A nanobody against the KH domain of ribosomal protein uS3c

The surface covered by this nanobody consisted of an exposed β-strand edge and the helices and loop beside it. The strand offered backbone groups for hydrogen bonding, while its surroundings offered aliphatic side chains, a proline and glycines, with charged residues nearby. This surface belonged to the type-2 KH domain of the small ribosomal subunit protein uS3c from Mesostigma viride.

Target sequence: IRKYLNAKLANAGVARIDIQRKADQVEIEIYTARPGLVVGRTGKGIENLIRDLQDKLRNKRKFRITITYLQ

Starting nanobody sequence: EVQLVESGGGLVQPGRSLTLSCAASGFTFSSYYMGWYRQAPGKQRELVAAIGSQVIRRIDSVRGRFTISRDNAKNSIYLQMNSLRPEDTALYYCARMRYIHDPNLGNNYWGQGTQVTVSS

The predicted pose of the binder on its target:
């Protein structure tokens, strides 16, 4: 997960990625100074990211993504 | 008609907690992102947190202290605010958002706001 996210978000101003695997979901927190680059213009980028992660991991668990804006 | 009604604001001492609520009507609630913004005197309105089905956005200064949640059955969102600080003093607005990130605030629908004042 981490290597994929680092590669995908390389130019999105990401300072930190925290990943926590819980029993019923995977929780990912992305710390960025540029949240628009992470989520994309309409949020389409983050929706595509979630879909790719679910496909790559063949995971039936839910993802919860929190994007923390570093002001 | 879209309506957003905030409640739960008040005057509290530093370190205390408040829960803000926003009751929504006039649209299909589950189809939209929702958010909390705040505006301190003399400052621009800023995002505090926004929530969709699988995505949350928030500012770093509230991490660990504020939690946004939604209840689609009640057409409501909430902001649990813990460990309140004087810099959290602002008028807090509920927003209906088409996108989880939209720098054009004119695209949002707004409530009237609920005042939060944190002072000794």

All structures and binding effects described here were computed, not measured. Residues are numbered sequentially along each chain rather than by an antibody convention.

In the starting model, the nanobody's CDR2 ran alongside the target strand, pairing with the backbone of target I65, I67 and Y69. CDR3 lay over target G36, V39 and T42, and framework residue D60 met the far end of the strand. Each variant was made from the current lead, the best design up to that point, which at first was the starting nanobody.

The first variant was I56→T/R58→N/Y99→S. In CDR2, I56 had rested against target R64 and T66, while R58 had formed a salt bridge with target E29 and a hydrogen bond with T68. Both took part in the strand pairing. In CDR3, Y99 had touched target T42. The mutant was predicted to bind less avidly than the current lead and was set aside. It could not be placed reliably on the target, so its contacts were unknown. Shorter, polar side chains may have supported the paired strand poorly, but no one mutation could be blamed.

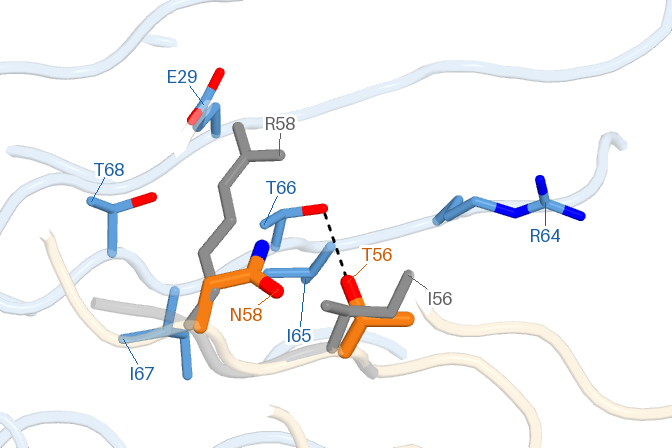
R58→N and I56→T beside target E29 and R64 to T68, with old side chains in gray, new ones in orange and target residues in blue. Here and below, any dashes link polar atoms that lie close in one sampled model; the text counts only contacts that most of the models share.

The variant S53→A/I56→F/R57→K lay wholly within CDR2. S53 had only grazed target R64, I56 had lain on target R64 and T66, and R57 had reached target P35 and I67. Together these mutations made the modelled binding worse, and they were dropped. No dependable complex emerged. A phenyl ring may have fitted badly in the place of I56, although the other two changes could also have contributed.

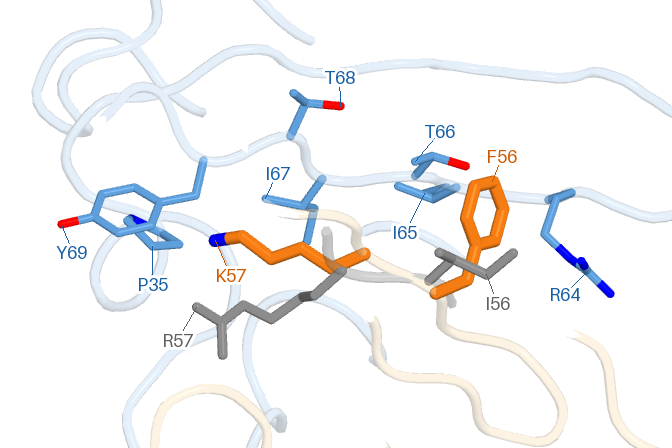
I56→F and R57→K, laid onto the earlier design's pose, with target P35 and R64 to Y69.

Y99→G removed the CDR3 side chain that had leaned on target T42. Against the current lead, the prediction was a tie, and the tyrosine stayed. The glycine made only glancing contact with T42, which suggested that the ring had added little at this loop.

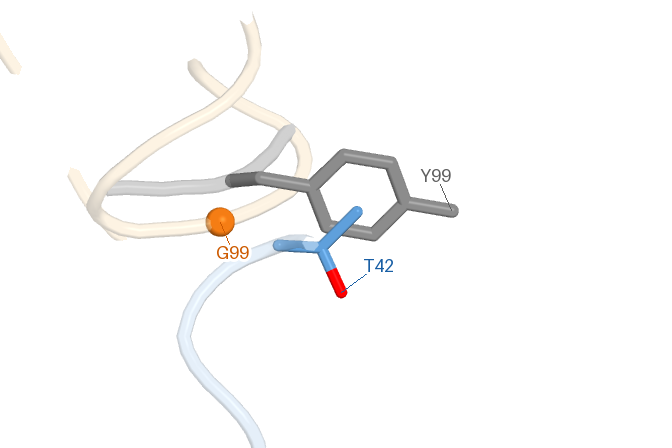
Y99→G beside target T42.

In Y33→D/S53→T/I59→L, the residues replaced were Y33 of CDR1, hydrogen bonded to target E47, S53 at the fringe of target R64, and I59 of CDR2, against target Q71. With these in place, the nanobody was expected to bind worse, and the lead was unchanged. Its position on the target was uncertain. An aspartate near target E47 could have been repelled, but that effect was not tested alone.

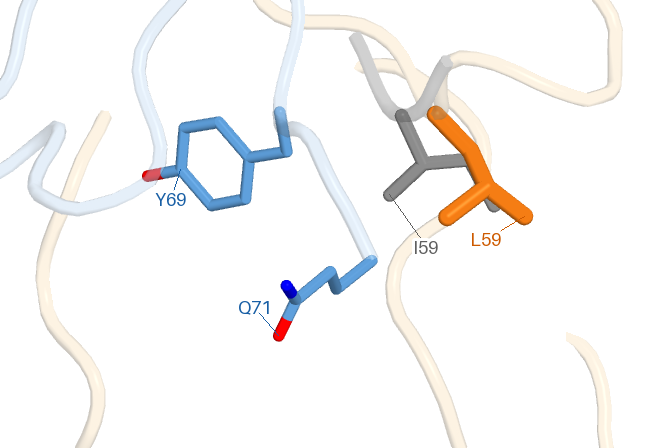
I59→L near target Y69 and Q71.

I100→F put an aromatic ring where a CDR3 isoleucine had met V39 in a target helix. According to the prediction, the nanobody was about as good at holding the target as before, and the mutation was not kept. F100 still lay against V39, and nanobody V55 gained contact with target I65. Either nonpolar side chain apparently served to cover the valine.

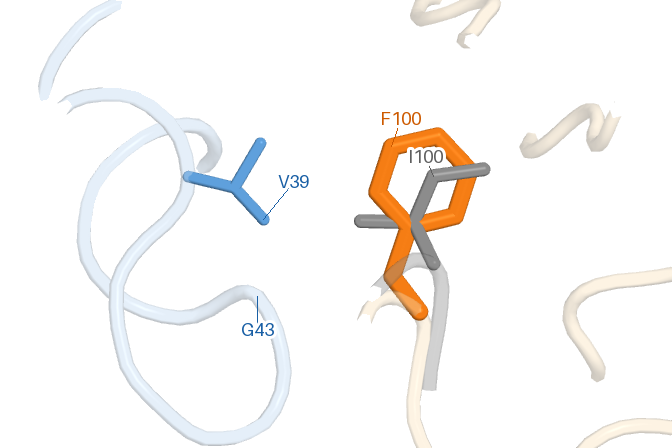
I100→F with target V39 and G43.

Q54→R/H101→Y/G106→R spanned CDR2 and CDR3. Nanobody Q54 had touched target I50 and paired with the backbone of I65, H101 had covered target G36 and V39, and G106 had made no lasting contact. This mutant was computed to bind less avidly than the current lead and was discarded. Without a trustworthy model of the complex, the contacts offered no explanation, and the effects of the two arginines and the tyrosine could not be separated.

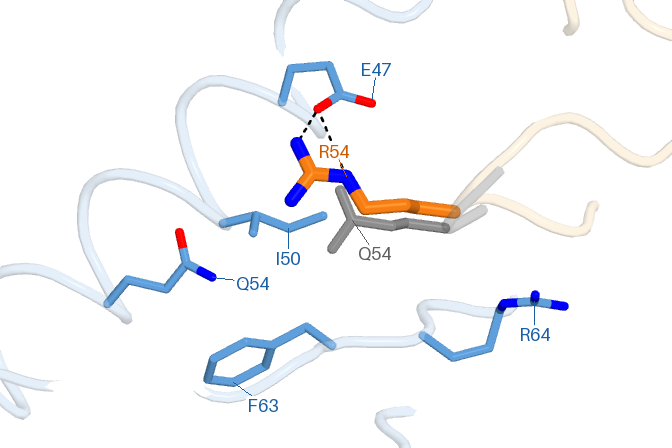
Nanobody Q54→R among target E47, I50, Q54, F63 and R64.

S53→E introduced a negative charge in CDR2, where serine had just brushed target R64. The mutation made the predicted binding better, and this variant became the current lead. The glutamate also scarcely reached R64, so direct contacts did not account for the gain. Longer-range attraction to the arginine was one possibility.

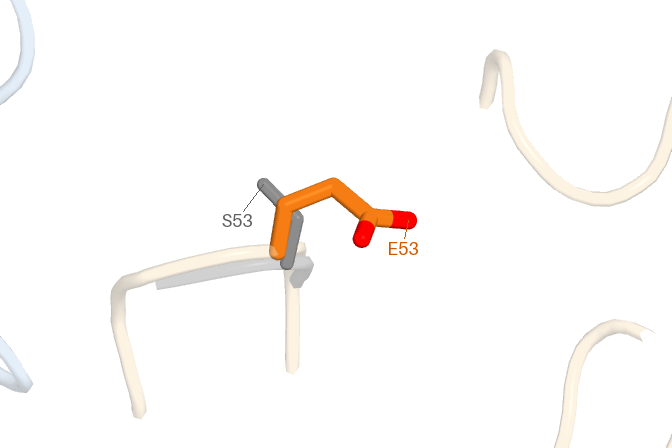
S53→E, with no target residue close enough to be drawn.

I56→V shortened by one carbon the side chain lying on target R64 and T66, in the middle of the paired strand. Against the current lead, it lost on predicted binding, and isoleucine was retained. The variant had no well-defined placement on the target. Because valine is also β-branched and well suited to strands, the loss suggested that the particular size and shape of isoleucine mattered here.

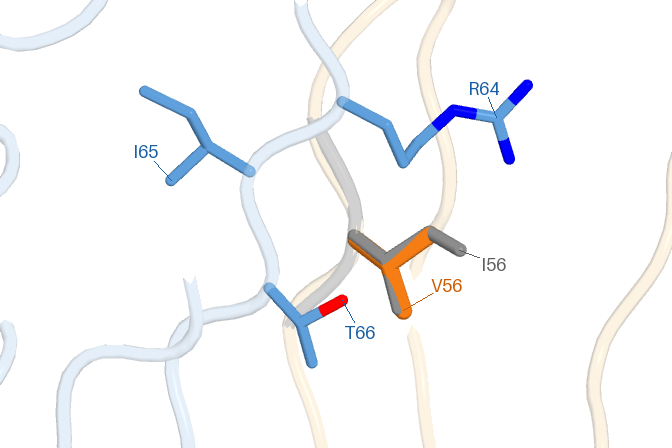
I56→V opposite target R64, I65 and T66.

Y33→F/R57→F/R58→L replaced three polar or charged side chains with nonpolar ones. Y33 had hydrogen bonded to target E47, and R57 had rested on target P35. R58 had made the salt bridge to target E29 while lying along T66 and T68. With the three mutations in place, the nanobody was predicted to bind better, and they joined E53 in the current lead.

F33 now touched target G43, and F57 lay against target P35, I67 and Y69. L58 gave up the salt bridge but kept the backbone bonds to target I67 and Y69. Elsewhere, framework R63 gained a hydrogen bond to target Y31, and nanobody H101 moved off target G36 and V39. A phenyl ring probably suited the nonpolar patch between helix and strand better than arginine had, although the gain could be assigned only to the three mutations together.

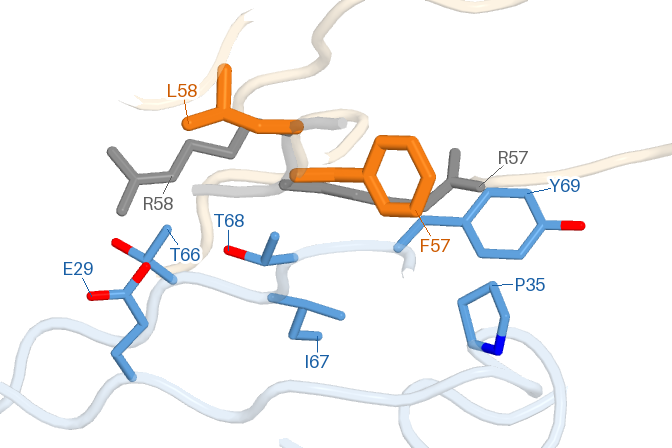
R58→L and R57→F with target E29, P35 and T66 to Y69.

H101→Y was then tried alone, at a CDR3 position whose histidine had by now settled against target P35 and Y69. According to the prediction, it made the nanobody far better at holding the target, and it was carried forward. Y101 covered target P35 and G36. Nanobody Q54 exchanged a hydrogen bond to the backbone of target F63 for one to target Q54, and nanobody I56 recovered a contact with target R64 that the preceding lead had lacked. Proline and glycine present a shallow surface that a broad ring can cover, which may explain the gain. The same mutation had appeared in a losing variant, but with two added arginines and on a different background.

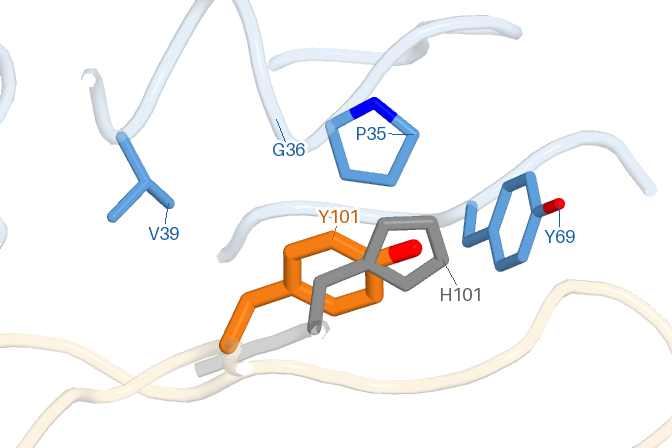
H101→Y with target P35, G36, V39 and Y69.

I100→Y placed a phenol where isoleucine had covered target V39. The mutant was predicted to bind far less avidly than the current lead and was rejected. Y100 left V39 to lie against target E47 and hydrogen bond with it. Hydrogen bonds from nanobody E46 to target Q71 and from nanobody Q54 to target Q54 disappeared. Since phenylalanine had been tolerated, albeit in the starting design, ring size alone seemed an unlikely cause. The hydroxyl may have drawn the side chain toward a polar partner at the cost of nonpolar burial.

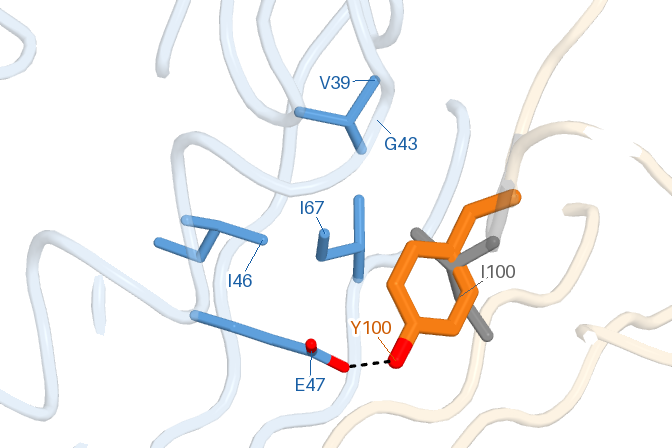
I100→Y with target V39, G43, I46, E47 and I67.

In F57→L/L58→Y/Y101→F, the old F57 had spanned target P35, I67 and Y69, L58 had engaged the strand through its backbone, and Y101 had covered target P35 and G36. The combination made the computed binding worse, and the lead stood. L57 retained only target I67, Y58 added contact with target T66, and F101 touched target P35, G36 and Y69. Reduced coverage at position 57 was a plausible cause, though loss of the hydroxyl at 101 might also have mattered.

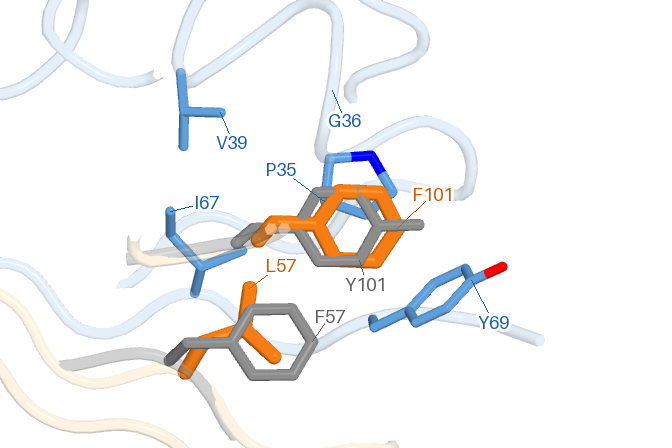
Y101→F and F57→L with target P35, G36, V39, I67 and Y69.

I56→L/Y99→F/I100→V made three conservative exchanges. I56 had lain on target R64 and T66, Y99 on target T42 and G43, and I100 on target V39. Against the current lead, the variant lost heavily on predicted binding and was not adopted. Yet L56 kept the same partners, F99 touched target R41 and T42, and V100 met target V39 and T42 while gaining a backbone bond to R41. Nanobody E46 lost its bond to target Q71, but the contacts did not readily explain so large a decline. The result was consistent with the sensitivity already seen at position 56, without proving it responsible.

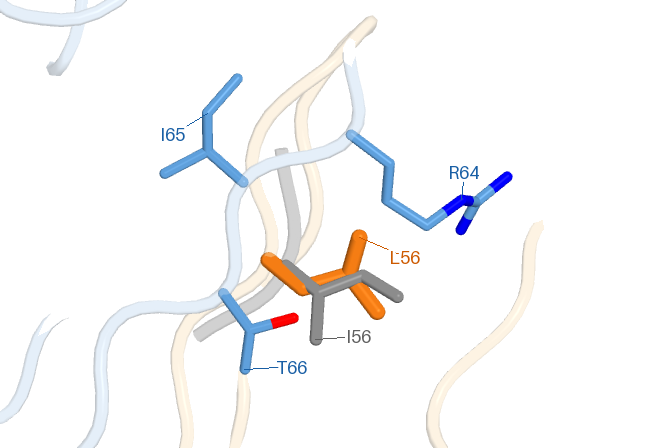
I56→L opposite target R64, I65 and T66.

V55→I/F57→R/Y101→H enlarged a valine that sat among target I46, I65 and I67, and restored the starting residues in place of the two rings that shared target P35. With these changes, the nanobody was expected to bind far worse, and the lead was kept. No reliable arrangement of the complex was found. Undoing the favorable tyrosine at 101 probably contributed, while the separate effects at 55 and 57 remained unknown.

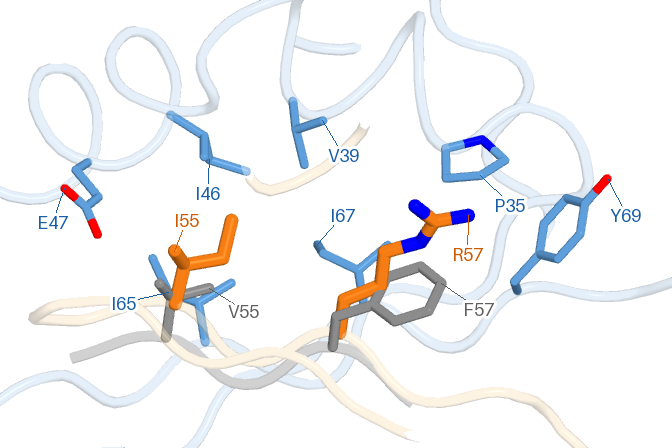
V55→I and F57→R with target P35, V39, I46, E47, I65, I67 and Y69.

L58→Y, on its own, altered a residue whose contacts had been backbone bonds to target I67 and Y69. According to the prediction, it left the nanobody no better or worse at holding the target, so leucine remained. Y58 preserved those bonds and added contact with target T66. This position seemed to act mainly through its backbone, and the earlier loss with F57→L/L58→Y/Y101→F therefore more likely arose at 57 or 101.

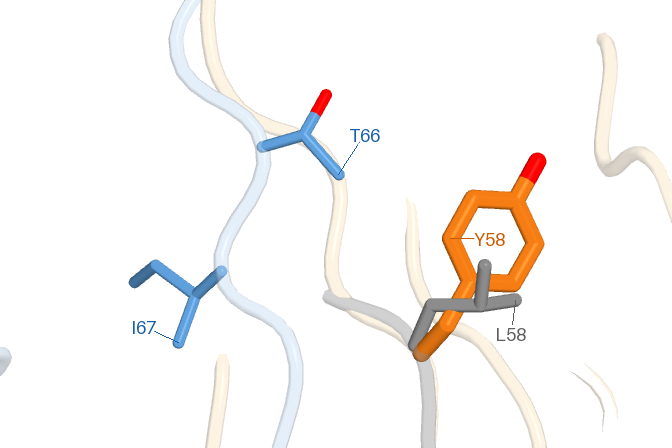
L58→Y beside target T66 and I67.

Y101→K exchanged the ring over target P35 and G36 for a flexible, charged chain. The mutant was predicted to bind far less avidly than the current lead and was not retained. K101 touched G36 but no longer P35, and new contacts from nanobody F33 to target G43 and E47 did not compensate. Lysine presumably lacked the broad face needed to cover the proline.

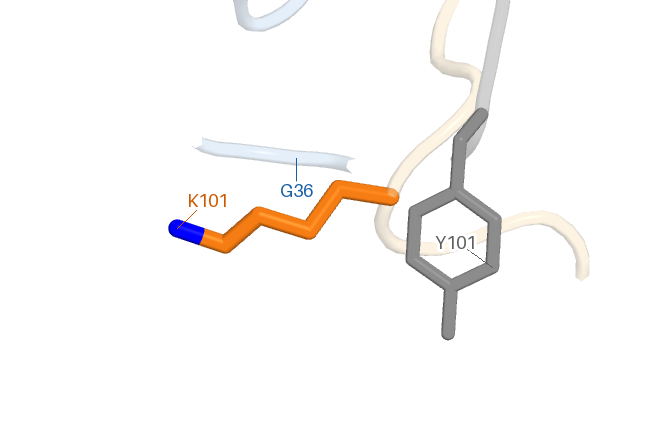
Y101→K near target G36, with the old nanobody laid onto the new pose.

The best design overall carried Y33→F/S53→E/R57→F/R58→L/H101→Y. It was predicted to bind far better than the starting nanobody, and its interface was modelled with confidence.

Final nanobody sequence: EVQLVESGGGLVQPGRSLTLSCAASGFTFSSYFMGWYRQAPGKQRELVAAIGEQVIFLIDSVRGRFTISRDNAKNSIYLQMNSLRPEDTALYYCARMRYIYDPNLGNNYWGQGTQVTVSS

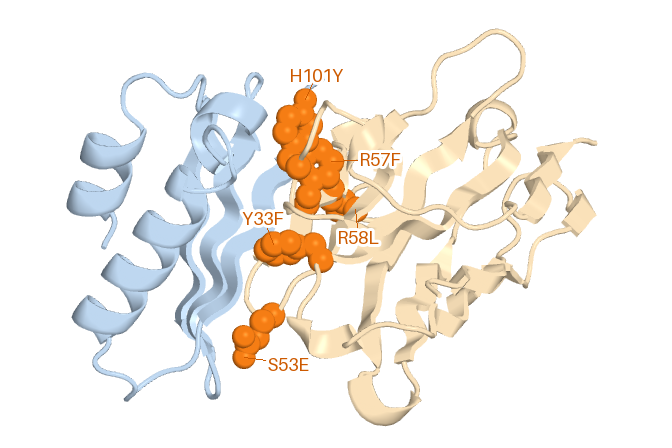
The whole final complex, with the target in pale blue, the nanobody in pale orange and the side chains that differ from the start as orange spheres.

The predictions favored a binder that paired its residues 54, 56, 58 and 60 with the backbone of target I65, I67 and Y69, and covered the adjoining nonpolar surface. They favored isoleucine at 56 over target R64 and T66, a nonpolar side chain at 100 on target V39 and, most clearly, tyrosine at 101 over target P35 and G36. Phenylalanine at 57 and valine at 55 filled the space between helices and strand, though neither was varied alone. Glutamate at 53 helped for reasons the contacts left unclear. Position 58 accepted leucine or tyrosine without a salt bridge, and position 99 tolerated glycine in the starting design. The predictions argued against shortening residue 56, placing tyrosine at 100 or lysine at 101, and, more tentatively, giving up the ring at 57.